# Mutational Analysis of a Minibinder against B1L550

The starting design was a 98-residue minibinder of two helices and five strands, modelled against the protein with UniProt accession B1L550. No binding measurements entered this work; every structure and outcome was computed.

Target sequence: MRLPEELLERARDIHSEAPSHRIKLDRVGSFGLKVPVEFKGFLLLAEADVWVSLPEGRRGVDLSRQVEAIYELSNPPKDPFSLCREAAISLLEKLNYADSSGVSIRFDAPLQDGESLKYYGVEISSIASDEIINKIRVEILGMTACPCTAELIRAYKSSEIAATHTQRSLGILEVSTKAEHPDPDKLASIIERAMSSPLRTYTKRPDEGGLVIRSLSNARLAEDVVREMIHLFLEEFGHLPEDTHILAAVRSMESVHMHDIYAERSFSLDEIRKEISSH

Starting design: SEEEAERLADEFRELAERLGYDEIEVTREGNRFTVEAERNGIRVRITVTRDGEEIRVTVEIEKDGKRIRFEYRFTSPEKLEKILKEIERIIRLFAEEE

Modelled complex:
């Protein structure tokens, strides 16, 4: 049933009224929207959140306008980074009472792995006000090998046995910057290169043996994986604005423990440069 | 190169012309090129700077006292066409109100 449009002239505009309690809100939005995106020739189903700030003097947000704004921009499907930034700006323009807007988009990114694909997690966001702040979080699994156990076994047989435990580890890079979003594939590559070895979708025995030997030859503490991620990040992305904020982390699903190990460092580019140059 | 930054500034000038902007001004300060345009109370400033291998594009749009500023930093020429199209779409968001 469609109600007569003449009723709009007689009904109160509830959203534009002042609220009973004049309290501003930081994020009012629609979360968990399904949107199509096009990434590296793939059509992917992504999940999006959209929001705006709400001033103390306005009772509500036009939520249907929020949803309409991102859906209009997502049809036809396009690059998720462009969609994210454009939608954030569109929300701020269309909902002119807001001081800020935000959009986040989550998807699994394909990565070539021999003749097959593997996937890694990507979440991007853009927060618009008088500036735009772009954030990207990349998560990818790799293999780590414990150097402590490797050294203990070496000492037991004076290098007759090369062994240690290996496990899957989740590497995380999160970047918040005033420049456009960093390339997620480059972030994923940094994480994988910091690990003892990448994970494969499929290997045959000779290739599997080589992978294990590589991981043993490149055994690293979780702490040193994080340090290597930071080093590689600075090489690739040191040109970003100095107030760019980074989080580098590893969660290692240790094969000999009932629990995980976690290491993390967050920093700004200007902060880490000062820290490194003081040594 | 400076030639790449100048060519990019010309592409932004041409974009502003296609979008119907009236007062388009291009200025150069060394390796910095600025395209300024205005239409119907909407002001757009695009600054293109070459710093070594890196090209920096800064966009400022002002309408009704509100200003938004964003930037791109890239070294790969294949990103250029996508960036131009994105900037065009963003500027269009301001051009037509209902």
């Amino acid at each position: 049933m469609r109600l007569p449009e003449e009723l709009l002239e007689r009904a109160r505009d509830i959203h534009s009224e002042a609220p009973s309690h004049r309290i501003k809100l930081d994020r009012v939005g629609s979360f968990g929207l399904k949107v199509p995106v096009e990434f590296k020739g793939f059509l992917l189903l992504a999940e999006a959140d959209v929001w705006v700030s709400l001033p103390e003097g306005r009772r509500g947000v036009d939520l249907s306008r929020q949803v309409e704004a991102i859906y209009e921009l997502s049809n036809p499907p396009k690059d998720p980074f462009s969609l994210c930034r454009e939608a954030a700006i569109s929300l701020l323009e269309k909902l002119n009472y807001a001081d800020s807007s935000g959009v986040s988009i989550r998807f699994d990114a394909p990565l070539q792995d021999g003749e097959s694909l593997k996937y890694y997690g990507v979440e991007i966001s853009s927060i618009a006000s008088d500036e735009i702040i772009n954030k990207i979080r990349v998560e990818i699994l790799g293999m780590t090998a414990c150097p402590c156990t490797a050294e203990l076994i070496r000492a037991y047989k004076s290098s007759e046995i090369a062994a240690t435990h290996t496990q899957r580890s989740l590497g995380i890079l999160e970047v918040s910057t005033k420049a456009e979003h960093p390339d997620p594939d480059k972030l994923a590559s940094i994480i994988e290169r910091a690990m003892s070895s990448p994970l494969r979708t499929y290997t045959k025995r000779p290739d599997e043996g080589g992978l294990v030997i590589r991981s043993l030859s490149n055994a690293r503490l979780a702490e040193d994986v994080v340090r290597e991620m930071i080093h590689l990040f600075l090489e690739e992305f040191g040109h970003l604005p100095e107030d760019t904020h980074i989080l580098a982390a590893v969660r290692s699903m240790e094969s000999v423990h009932m629990h995980d190990i976690y290491a993390e460092r967050s920093f700004s580019l200007d902060e880490i440069r000062k820290e490194i140059s003081s040594h | 190169s400076e030639e790449e930054a100048e060519r990019l500034a010309d592409e932004f000038r041409e974009l502003a012309e296609r979008l119907g902007y009236d007062e388009i001004e291009v200025t150069r300060e060394g390796n910095r090129f600025t395209v300024e345009a205005e239409r119907n109370g909407i002001r757009v400033r695009i600054t293109v700077t070459r710093d070594g291998e890196e090209i920096r594009v800064t966009v400022e749009i002002e309408k009704d006292g509100k200003r938004i500023r964003f930037e791109y930093r890239f070294t790969s020429p294949e990103k250029l066409e996508k960036i131009l199209k994105e900037i065009e779409r963003i500027i269009r968001l301001f051009a037509e109100e209902e």

The binder's fifth strand lay along the target, making backbone hydrogen bonds from R69 to target D130 and I132, and from E71 and R73 to target E180. Binder I68 and F70 on this strand joined I90 and F94 on the second helix in a hydrophobic cluster around target I89. Salt bridges linked binder K63, E86 and R89 to target E93, R85 and E86, respectively.

Each candidate was made from, and compared with, the best design so far, termed the incumbent. Mutations always refer to the binder.

## 1. E71H, Y72H and I90R

Together, E71H, Y72H and I90R rendered the binder far less potent in predicted binding. The original residues had rested against target A179, E180 and I89, respectively, but the new contacts were unknown. Placing arginine's charge in the hydrophobic cluster was a plausible cause, although the histidines may have contributed. The starting design remained the incumbent.

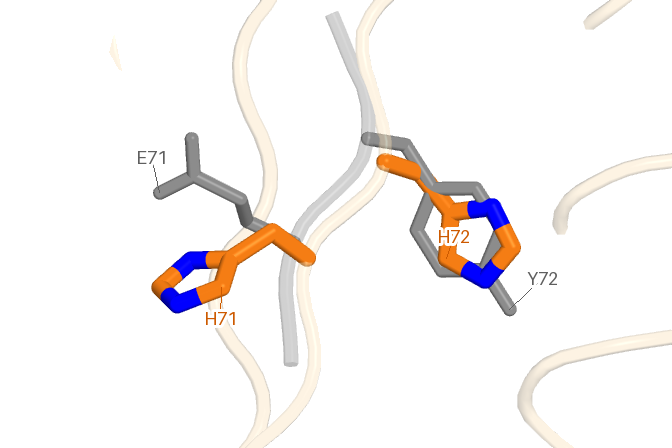
E71H and Y72H, with the old binder laid onto the new pose, old side chains gray and new ones orange; target residues, otherwise blue, are too distant to appear. The close-ups each come from a single predicted structure, whose polar contacts are dashed; the text goes by what most predictions agree on, which may be fewer bonds.

## 2. I42V, K79Y and A95L

The next candidate carried I42V, K79Y and A95L. It improved predicted binding and became the incumbent. Positions 42 and 95 made no steady target contact before or after, while Y79, on the second helix, only grazed target D183. Binder E54 and R73 lost interactions with target H239, so the contacts did not explain the gain.

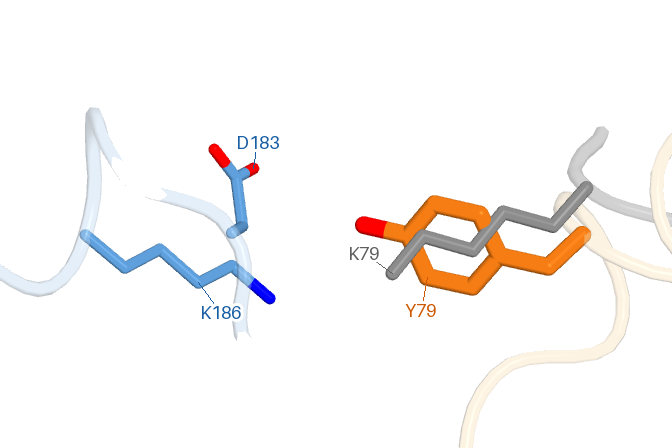
K79Y with target D183 and K186.

## 3. Y79E and I83A

As for Y79E and I83A, the pair weakened predicted affinity and was dropped. Position 79 lost its marginal contact with target D183, and position 83 had no steady contact in either form. Repulsion between glutamate and that aspartate, or poorer support of the helix by alanine, might have been responsible.

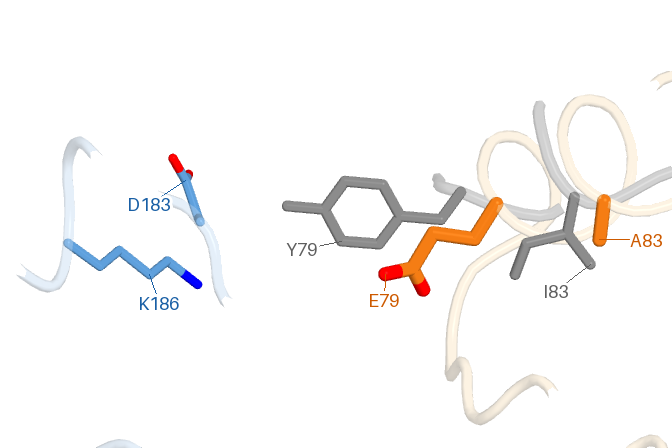
Y79E and I83A with target D183 and K186.

## 4. E71L, R73T and Y79K

With E71L, R73T and Y79K, predicted binding improved slightly, and all three were kept. On the fifth strand, L71 added packing against target K178, whereas the shorter T73 gave up packing against target A179 and P241. Both retained their backbone hydrogen bonds to target E180, which the restored K79 brushed. No single mutation could be credited.

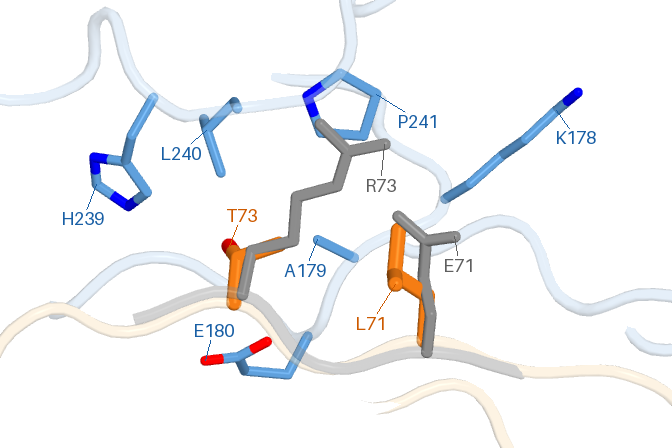
R73T and E71L with target K178 to E180 and H239 to P241.

## 5. L71E and T73R

Incorporating L71E and T73R left predicted affinity essentially unaltered, so the incumbent stood. E71 made only glancing contacts and lost its backbone bond to target E180, while R73 regained packing on target A179 and P241 and bonded to the backbone of target H239. These changes may have offset each other.

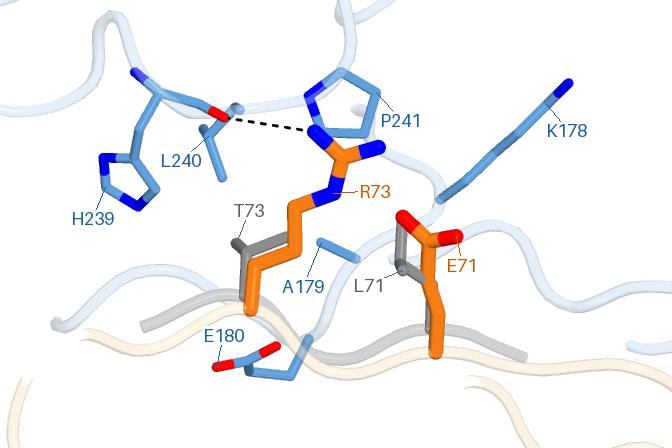
T73R and L71E with target K178 to E180 and H239 to P241.

## 6. E54H, I68R, R69D and Y72K

In sum, E54H, I68R, R69D and Y72K were a large predicted setback and were discarded. Binder E54, I68 and Y72 had contacted target H239, I89 and E180, respectively, and R69 had paired with the target backbone. The candidate could not be placed reliably. Altering charge at three fifth-strand positions, one in the hydrophobic cluster, may have disrupted that pairing.

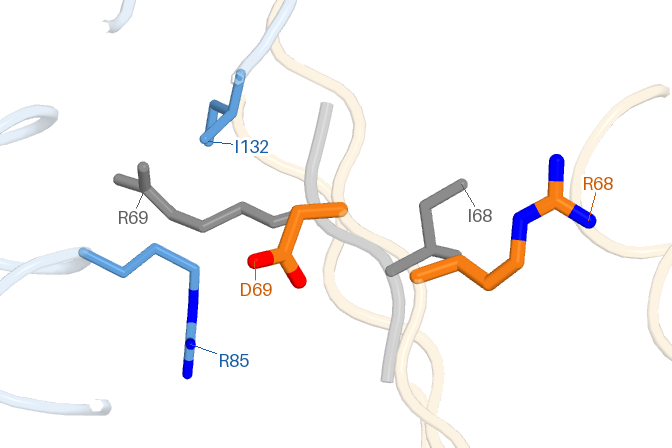
R69D and I68R with target R85 and I132, the old binder laid onto the new pose.

## 7. K63H, K66H, K82Y and E86R

K63H, K66H, K82Y and E86R made the binder far less potent in the model, and none was retained. No trustworthy binding arrangement emerged. Previously, K63 had paired with target E93, K66 had bonded to the backbone of target N96, and K82 had grazed target D79. E86R reversed the charge facing target R85, plausibly turning attraction into repulsion, though its effect was not isolated.

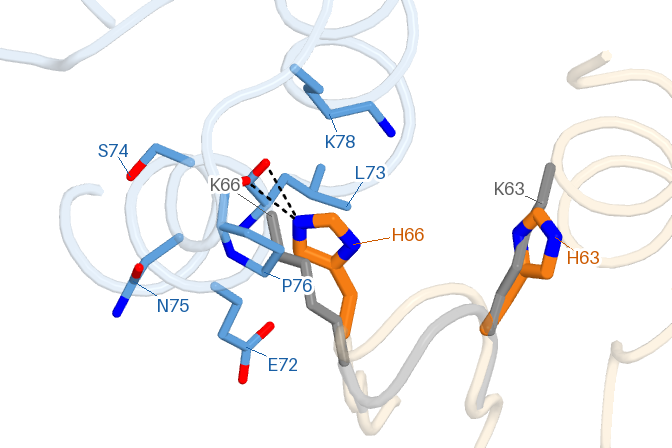
K66H and K63H with target E72 to P76 and K78, the old binder laid onto the new pose.

## 8. E2P, L71E and T73R

Another candidate combined E2P, L71E and T73R. Predicted binding hardly changed, and the incumbent stayed. Position 2, in the first helix, remained off the interface. E71 this time preserved leucine's contacts, while R73 reached target H239 and P241. Both bonded to target E180 through their backbones, which may explain their tolerance of different side chains.

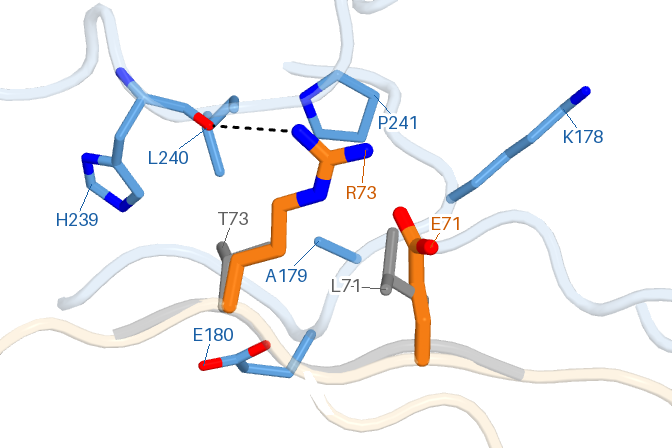
T73R and L71E alongside target K178 to E180 and H239 to P241.

## 9. A5L, A37I, V44I, K66R and T73V

As for A5L, A37I, V44I, K66R and T73V, the set slightly improved predicted affinity and was adopted. The first three positions had no steady target contact. Where K66 had bonded only to target N96, R66 reached the backbones of target L92, N96 and A98, consistent with arginine's broader array of hydrogen-bond donors. V73 added packing against target A179 and H239. Either gain could have contributed.

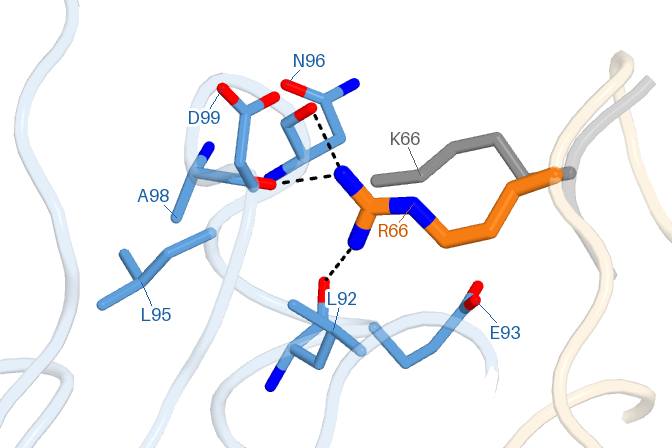
K66R with target L92, E93, L95, N96, A98 and D99.

## 10. I37A and F94W

With I37A and F94W, predicted binding weakened slightly, leaving the incumbent in place. Position 37, on the second strand, stayed off the interface. W94 met target I89 and E93 as phenylalanine had, but binder L93 lost contact with target S90, suggesting that the larger ring shifted local packing.

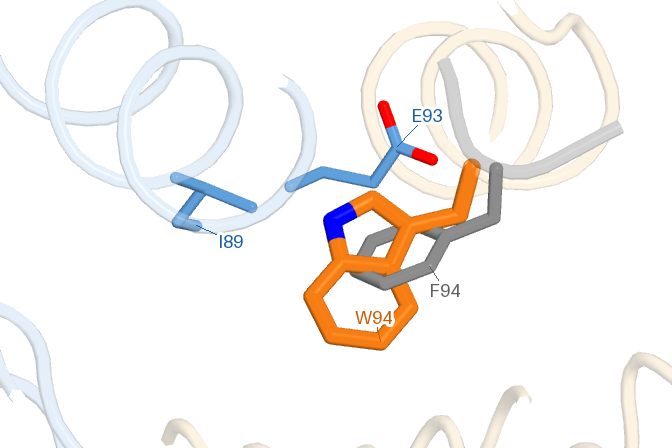
F94W with target I89 and E93.

## 11. I37A

Incorporating I37A alone slightly raised predicted affinity, giving a new incumbent. Neither residue steadily touched the target, so contacts offered no explanation. The result did, however, implicate F94W in the preceding decline.

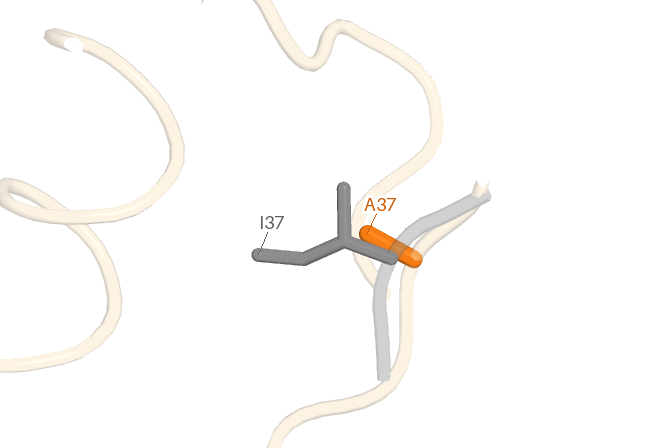
I37A, with no target residue near enough to be drawn.

## 12. R92E

R92E amounted to a setback in predicted binding and was not kept. Neither side chain at this second-helix position made steady target contact. The charge reversal might have acted at longer range on acidic target residues such as E86 and E93, or on the helix itself.

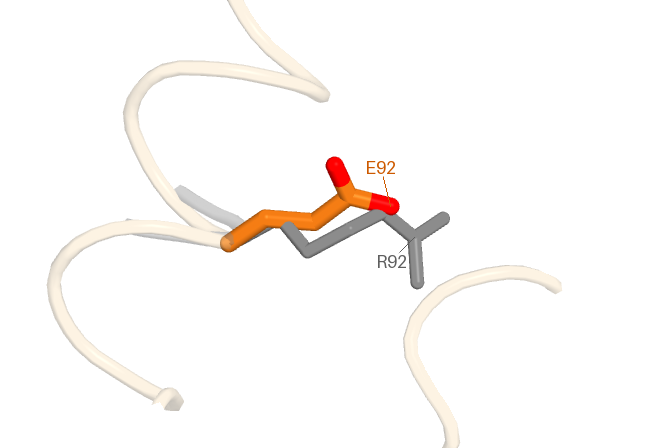
R92E, with no target residue near enough to be drawn.

## 13. F74I, I83Y and E98R

F74I, I83Y and E98R rendered the binder more potent in predicted binding and were carried forward. Position 74 lost a faint contact with target E180, while Y83 packed against that residue, which isoleucine had only brushed. At the binder's C-terminus, previously unengaged, R98 formed a salt bridge with target E93 and a hydrogen bond to its backbone. Charge complementarity probably helped, although the mutations were not separated.

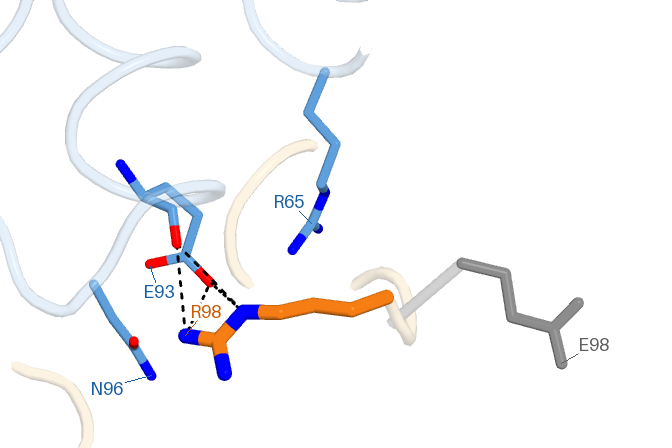
E98R with target R65, E93 and N96.

## 14. R89N and F94H

This candidate carried R89N and F94H. It hurt predicted binding and was set aside. N89 lost arginine's salt bridge to target E86. H94 gained a hydrogen bond to target E93, but both it and binder I68 ceased packing against target I89. The new polar bond apparently could not compensate for these losses.

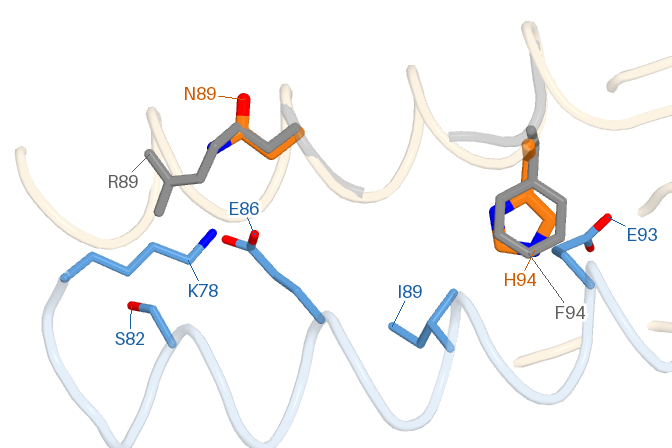
F94H and R89N with target K78, S82, E86, I89 and E93.

## The resulting design and the target's preferences

Candidate 13 was the best overall, with far better predicted binding than the start. It carried A5L, I42V, V44I, K66R, E71L, R73V, F74I, I83Y, A95L and E98R.

Final design: SEEELERLADEFRELAERLGYDEIEVTREGNRFTVEAERNGVRIRITVTRDGEEIRVTVEIEKDGRRIRFLYVITSPEKLEKYLKEIERIIRLFLEER

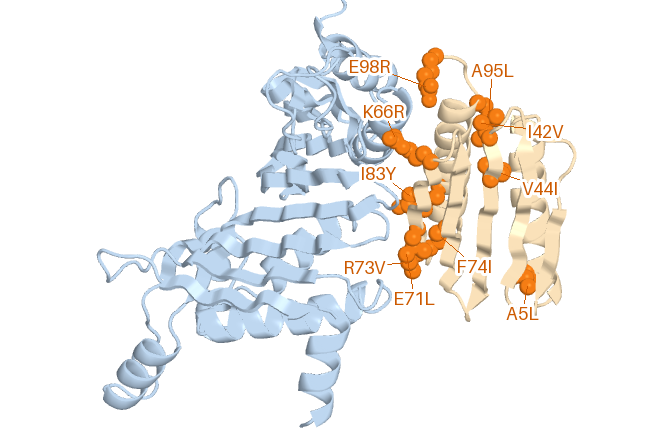
The final complex, with the target pale blue, the binder pale orange and side chains differing from the start as orange spheres.

The predictions favored a fifth strand that paired with the target backbone through binder positions 69, 71 and 73, the latter two accepting charged or hydrophobic side chains. They also favored hydrophobic binder residues I68, F70, I90 and F94 around target I89, and the best design set tyrosines 72 and 83 against target E180.

Around this core, the preferred binder offered complementary polar groups: an acid at 86 for target R85, arginine at 89 for target E86, basic residues at 63 and 98 for target E93, and arginine at 66 for the backbone around target N96. The predictions disfavored glutamate at binder position 92 and, by inference, tryptophan at 94. Charge at 68 or 90, histidine at 94 and removal of salt bridges also appeared best avoided, although each was tested only alongside other mutations.